Engineer: The target is a type II toxin-antitoxin system mRNA interferase toxin of the RelE/StbE family, from Bacteria candidate phyla.

Target sequence: MHVLFSKTFTKTYKRLDQKIKKAFEIKLLIFIENEFDETLRNHSLQGKYDGVRSITITGDFRAHYVILLEESRTFVAIGTHSELYEK

Starting nanobody, numbered sequentially: DVQLVESGGGLVQAGGSLRLSCAASGFSFGSYFAYWGRQAPGKGREWVSGISGLSGVIAYASSVKGRFTISRDNAKNTLYLQMNNLKPEDTALYYCVKAEFTDSDNPDLILLEIYWGQGTQVTVSS

Structure prediction before any mutation:
Amino acid sequence: MHVLFSKTFTKTYKRLDQKIKKAFEIKLLIFIENEFDETLRNHSLQGKYDGVRSITITGDFRAHYVILLEESRTFVAIGTHSELYEK
Amino acid sequence: DVQLVESGGGLVQAGGSLRLSCAASGFSFGSYFAYWGRQAPGKGREWVSGISGLSGVIAYASSVKGRFTISRDNAKNTLYLQMNNLKPEDTALYYCVKAEFTDSDNPDLILLEIYWGQGTQVTVSS
Repeated sequence: MHVLFSKTFTKTYKRLDQKIKKAFEIKLLIFIENEFDETLRNHSLQGKYDGVRSITITGDFRAHYVILLEESRTFVAIGTHSELYEK
Repeated sequence: DVQLVESGGGLVQAGGSLRLSCAASGFSFGSYFAYWGRQAPGKGREWVSGISGLSGVIAYASSVKGRFTISRDNAKNTLYLQMNNLKPEDTALYYCVKAEFTDSDNPDLILLEIYWGQGTQVTVSS
């Protein structure tokens, strides 16, 4: 499995609080081992976000990723629930 | 070419200790992620403990917290897992995983390159 990060993800990530960055790093290690680990609460999204999957980072923070190729996962966004969905 | 080689496994009595090593050739451990996983006979893989090179965060699975300690030695390019108070349920093939950021073929994407070790067997007798 290959893991990739978009420019949009990277720009948002650089602005995040250090507490959130640390949480993401641990969740990423878990994700590499088991994409569907229960602690990630991994689920597919619907409607406007069809084809996007969501994992829980900590608290209200989520990371979004897409599967473009069978062996790859691309993280495209990270933020709070309101930042990701209420635009 | 990056190669990961685990060592330090073996047969040990319950309550005993072992120290696993994961030596990497190529790059230093300073700016990457690493973790230990394990697979018991007839069971799925389990994440055990990880360390991030970016922020230095360390985490443990609840089943091993307080008994296992992850560490690294940058001079030796080696990741360690100190395992104390071993139990029969700790019996598994233990493997290390290294991940580091690198450029991808698409300049709009950053790749996390992932390398897997073959593992070292730990057997804990009752």

Analyst: All structures and binding changes here are computed predictions, not laboratory measurements.

Engineer: The first step is S55Y, in the binder's CDR2. What happens?

Analyst: It is predicted to leave binding about the same. Serine only grazes target K22 and E25, while tyrosine lies against both, plus Q18 and K21. Covering more of this polar surface brings no evident gain, so the starting design remains the running best.

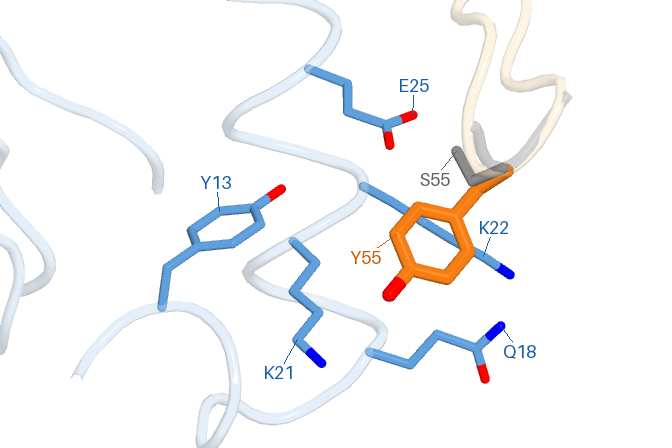
S55Y beside target Y13, Q18, K21, K22 and E25, with the old side chain gray, the new one orange and target residues blue. Here and below, any dashes link polar atoms that lie close in one sampled model; the text goes by what most predictions agree on, which may be fewer bonds.

Engineer: What about S52R+I110F, in CDR2 and CDR3?

Analyst: The pair is expected to reduce affinity sharply. Binder S52 hydrogen-bonds to target E25, and I110 pairs backbones with F5 on a target strand. The variant has no reliable placement, so either larger side chain could be responsible.

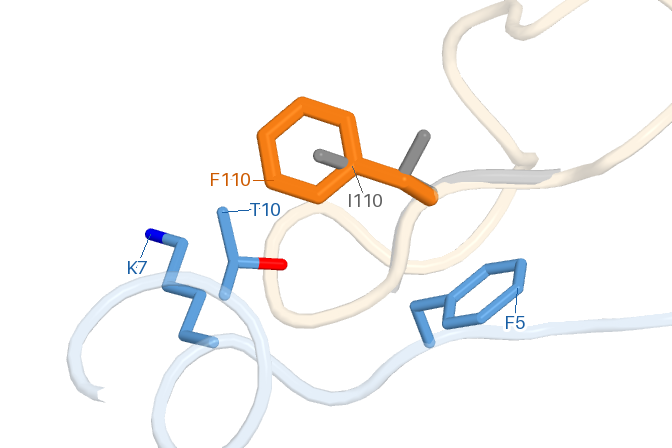
I110F with target F5, K7 and T10.

Engineer: And L54I+I58T, both in CDR2?

Analyst: This design is predicted to bind better and becomes the running best. Neither position touches the target consistently, before or after, and binder V57 loses contact with target I26. The contacts don't explain the gain.

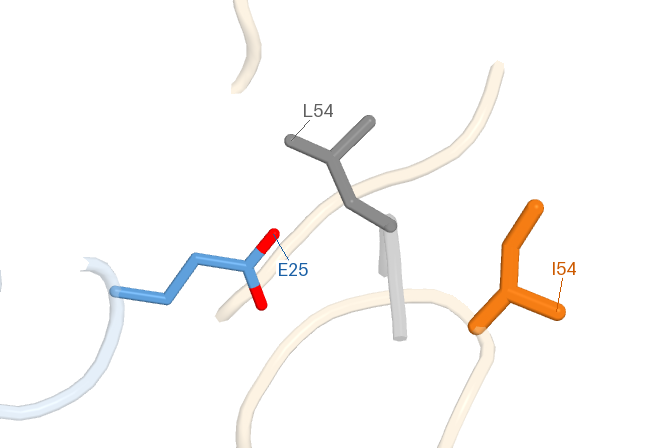
L54I near target E25.

Engineer: How does F101S fare in CDR3?

Analyst: It is predicted to be harmful. The phenylalanine rests against target F5 and L28, whereas serine makes no lasting contact. Binder L109 picks up target S6, but that apparently cannot replace a ring covering hydrophobic surface.

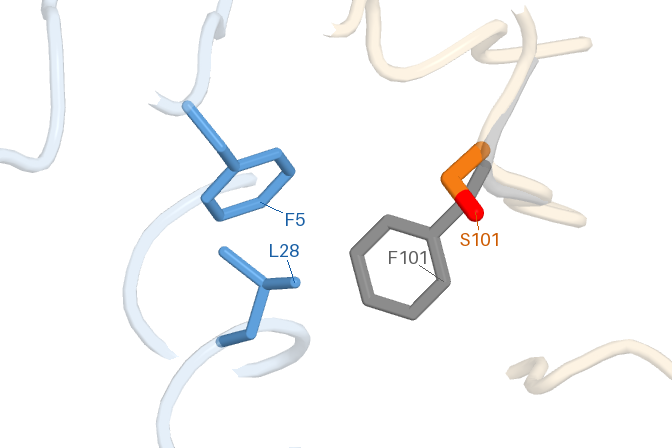
F101S with target F5 and L28.

Engineer: Next is F33V+A34F, in CDR1.

Analyst: That is expected to hurt badly. Binder F33 lies across E25, L28 and L29 on a target helix, while A34 just brushes L29. No dependable complex emerges afterward. Shortening one side chain could cost contact, and enlarging the other could crowd the fold, but the effects can't be separated.

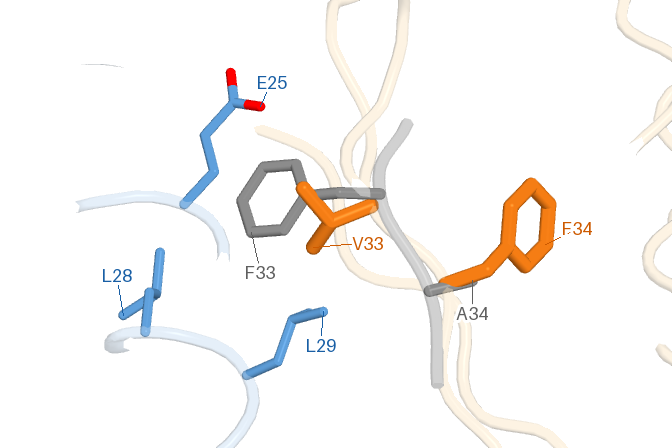
F33V+A34F with target E25, L28 and L29.

Engineer: What does V97L do, at the base of CDR3?

Analyst: The variant is predicted to bind far worse. Valine only skims target I32, and with leucine the binder's placement becomes uncertain. Perhaps this site has no room for a longer side chain.

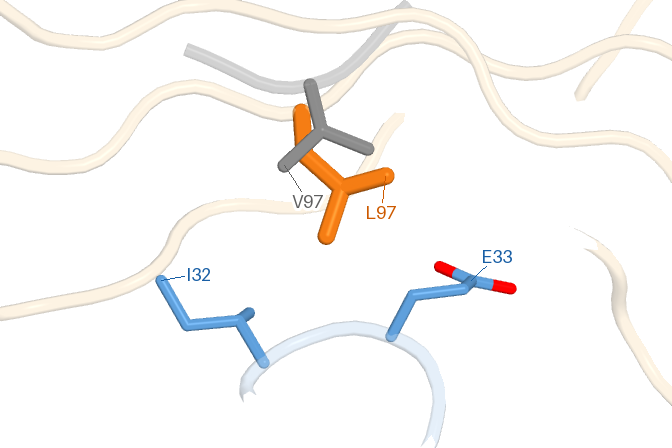
V97L near target I32 and E33.

Engineer: And A59V, in CDR2?

Analyst: It is expected to reduce affinity. Both residues touch target I26, but contacts shift elsewhere. Binder F33 and S52 lose their packing against target E25, and Y35 against I32, while F33 gains I32, W47 gains L29 and L109 gains S6. The extra bulk may nudge the helix into a poorer fit.

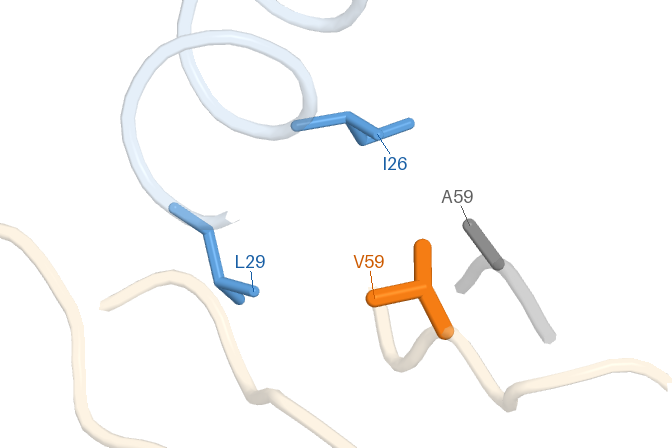
A59V with target I26 and L29.

Engineer: What comes of G30N+L111E, in CDR1 and CDR3?

Analyst: Together they are expected to enhance affinity, and both join the running best. Position 30 has no stable target contact either way. Glutamate at 111 leans on target L4 as leucine does, while binder S55 stops packing against K22. The site evidently accepts a charged side chain, but the source of the gain is unclear.

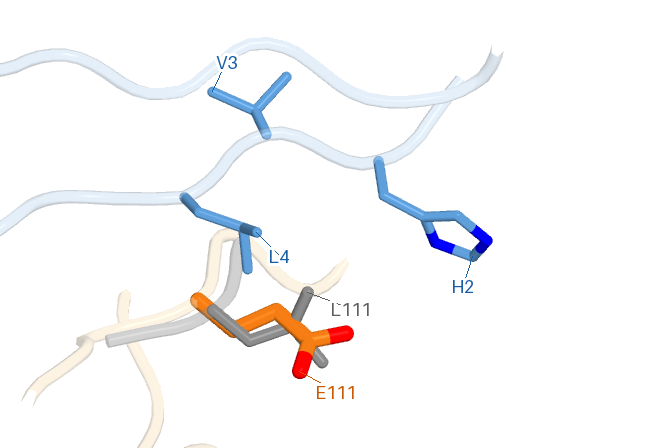
L111E with target H2, V3 and L4.

Engineer: How about S52D+L109N, in CDR2 and CDR3?

Analyst: The pair is predicted to be very harmful. In the running best, S52 sits against target K22 and E25, and L109 lightly touches L4, F5, S6 and T74. The variant's position is unresolved. Aspartate might repel E25, though L109N could also contribute.

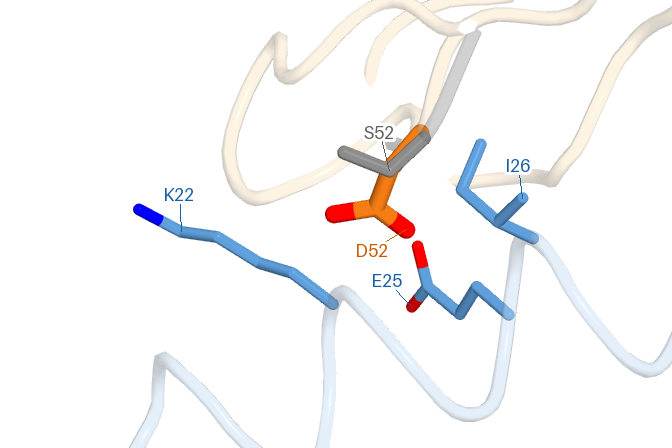
S52D, overlaid on the earlier design's pose, with target K22, E25 and I26.

Engineer: Back in CDR1, what does F33M do?

Analyst: It is expected to help, and it enters the running best. Methionine keeps the contacts with target E25 and L29 but gives up L28. A flexible hydrophobic chain may fit this helix more comfortably than a rigid ring, even while touching less of it.

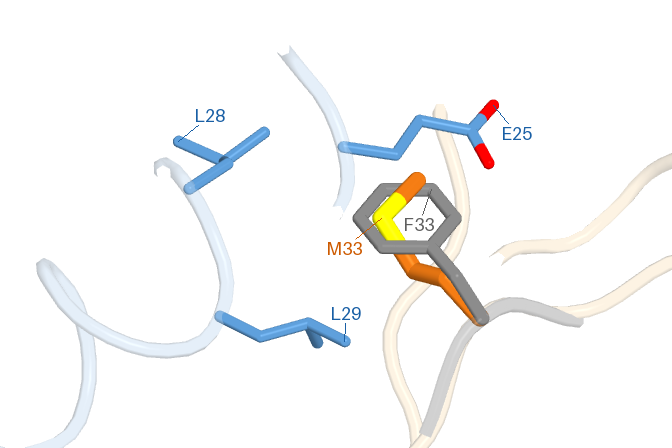
F33M with target E25, L28 and L29.

Engineer: And G50I+L112M, in CDR2 and CDR3?

Analyst: This combination is predicted to bind worse. Glycine hardly reaches target I26 and L29, while isoleucine presses on both and on I30. Methionine preserves leucine's backbone bond to target V3 and its contacts with V3, F5, L28 and I32. Binder W47 gains a hydrogen bond to target D37, but Y35 loses I32 and S55 loses its hydrogen bond to K22. Crowding at 50 is plausible, though not isolated.

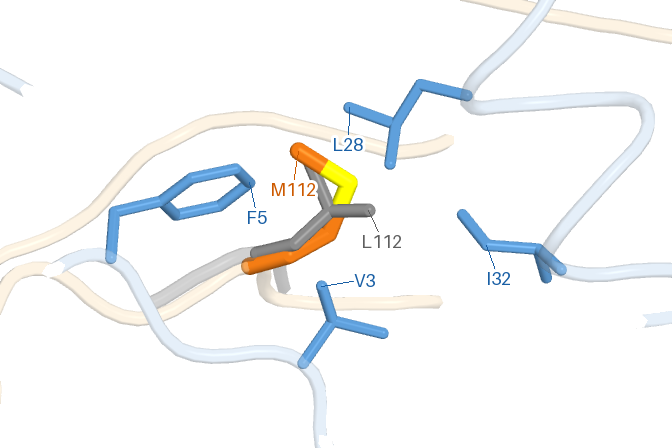
L112M with target V3, F5, L28 and I32.

Engineer: What about F101L+I110V, both in CDR3?

Analyst: They are expected to hurt. Leucine retains target F5 but loses L28. Valine keeps the backbone bond to F5 without isoleucine's packing there, and binder L112 also loses F5. The smaller side chains probably leave this hydrophobic patch less well covered.

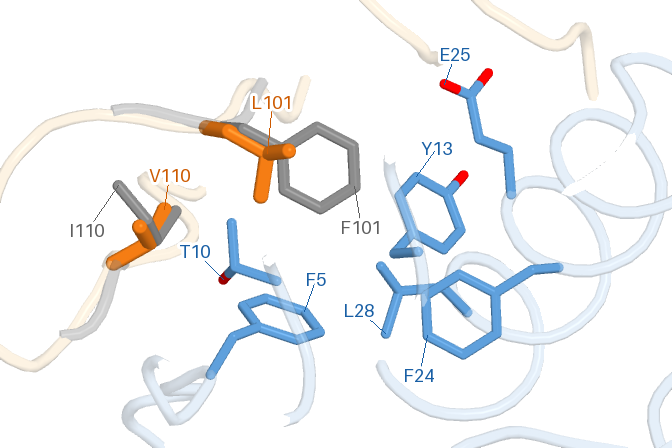
F101L+I110V with target F5, T10, Y13, F24, E25 and L28.

Engineer: And S28T, in CDR1?

Analyst: It is predicted to be harmless, with no clear benefit. Neither residue makes a lasting target contact, so the added methyl group presumably matters little. The running best keeps serine.

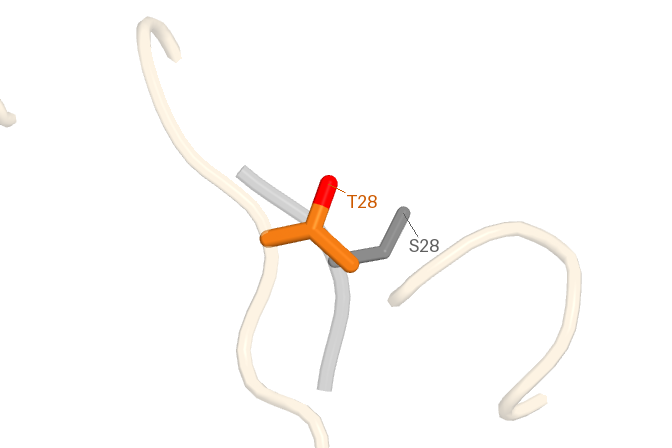
S28T, with no target residue close enough to be drawn.

Engineer: How does T58I+F101R fare?

Analyst: It is expected to reduce affinity. Position 58 stays off the target. Arginine keeps contact with target F5, touches and hydrogen-bonds to Y13, and forms a salt bridge with E25, but loses L28. Every replacement at 101 loses L28, which suggests that contact matters. However, this step also reverses part of an earlier favorable pair, so arginine may not be solely responsible.

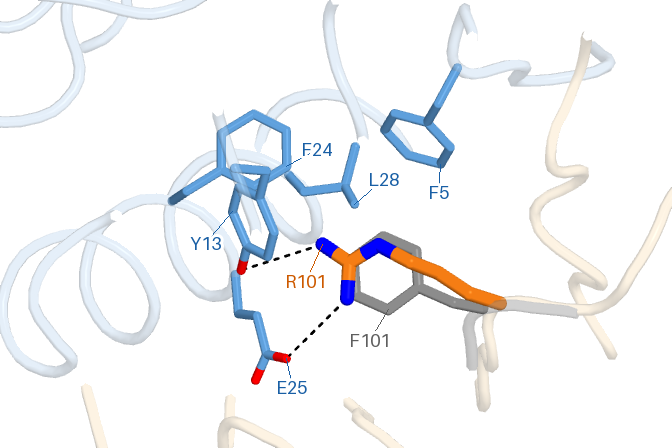
F101R with target F5, Y13, F24, E25 and L28.

Engineer: What happens with D108N+I110T, in CDR3?

Analyst: Predicted binding is essentially unchanged, so the running best stands. Asparagine loses the salt bridge to target K7, and threonine loses the packing against F5, yet both backbone hydrogen bonds survive. Along this stretch, strand pairing seems to matter more than those side-chain contacts.

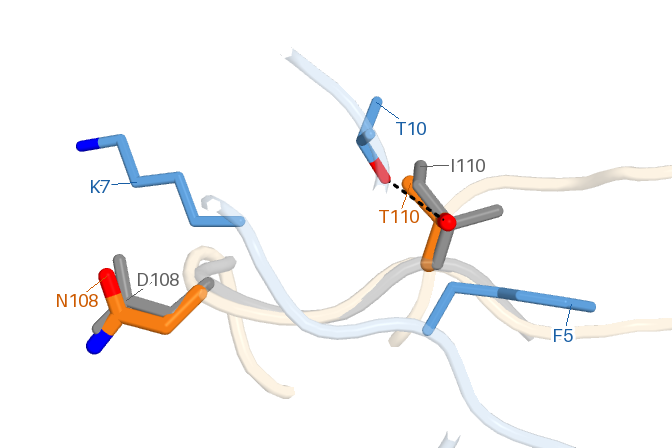
D108N+I110T with target F5, K7 and T10.

Engineer: And G50S, in CDR2?

Analyst: That is predicted to bind much worse. Serine rests on target L29, which glycine only grazes, and binder S55 again loses its hydrogen bond to K22. Both replacements suggest that this spot is best left without a side chain. Serine may fare especially poorly because it puts a hydroxyl against hydrophobic surface.

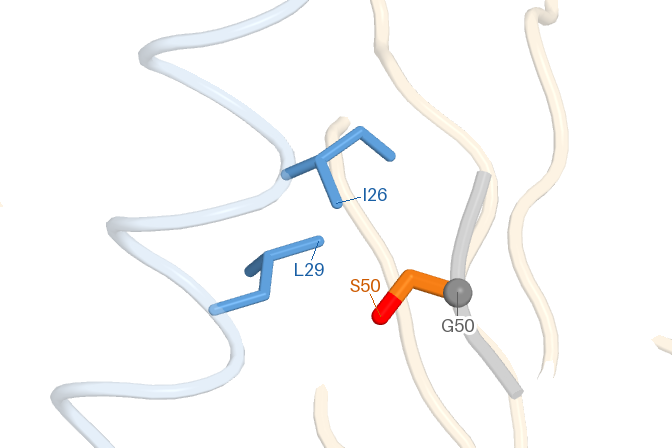
G50S with target I26 and L29.

Engineer: What about S52L+V57S, both in CDR2?

Analyst: The pair is predicted to be harmful. Leucine extends serine's contact with target E25 to K22 and I26, while position 57 keeps only a faint touch on K22. Binder M33 gains target L28, and I54 gains a backbone hydrogen bond to E25, but S55 loses its bond to K22 and L112 loses F5. The rearranged fit may be poorer, with neither edit singled out.

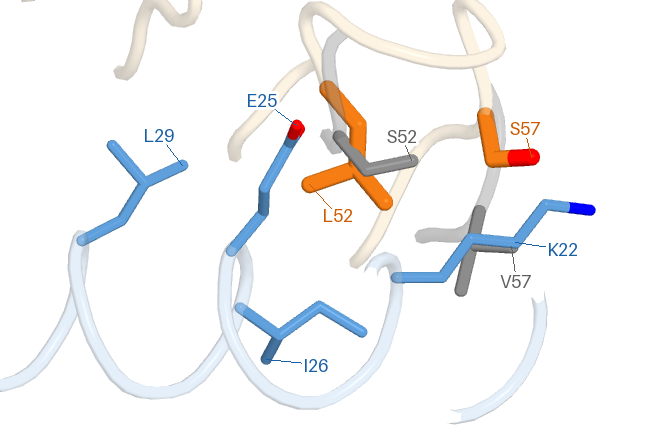
S52L+V57S with target K22, E25, I26 and L29.

Engineer: Which design is best overall?

Analyst: The one carrying G30N+F33M+L54I+I58T+L111E. It is predicted to bind far better than the start, with a confidently modelled interface.

Final sequence: DVQLVESGGGLVQAGGSLRLSCAASGFSFNSYMAYWGRQAPGKGREWVSGISGISGVTAYASSVKGRFTISRDNAKNTLYLQMNNLKPEDTALYYCVKAEFTDSDNPDLIELEIYWGQGTQVTVSS

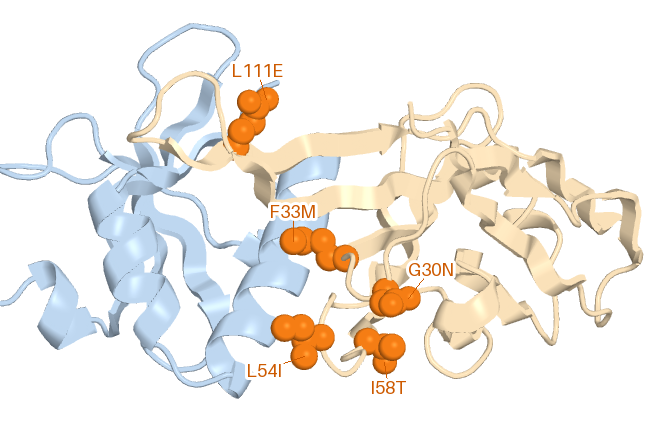
The final complex, with the target pale blue, the binder pale orange and side chains that differ from the start as orange spheres.

Engineer: So what does this target want from a binder?

Analyst: The predictions favor a CDR3 that pairs with the target's strand, with binder 108, 110 and 112 making backbone bonds to K7, F5 and V3. Polar side chains are tolerated at 108, 110 and 111. Beside that strand, they favor hydrophobic cover: F101 over target F5 and L28, L112 over V3, F5, L28 and I32, and I114 and W116 against I32.

Along the helix, they favor flexible methionine at binder 33, against target E25 and L29. The best design also surrounds target E33 with hydrogen bonds from Y35 and Y95 and a salt bridge from R45, and lays W47 against I30, though no step varies those residues.

The predictions argue against enlarging binder G50, A59 or V97, or giving up the ring at 101. Serine looks safest at 52, although its replacements all come paired with other edits. Added contacts alone are no sign of better predicted binding on this surface.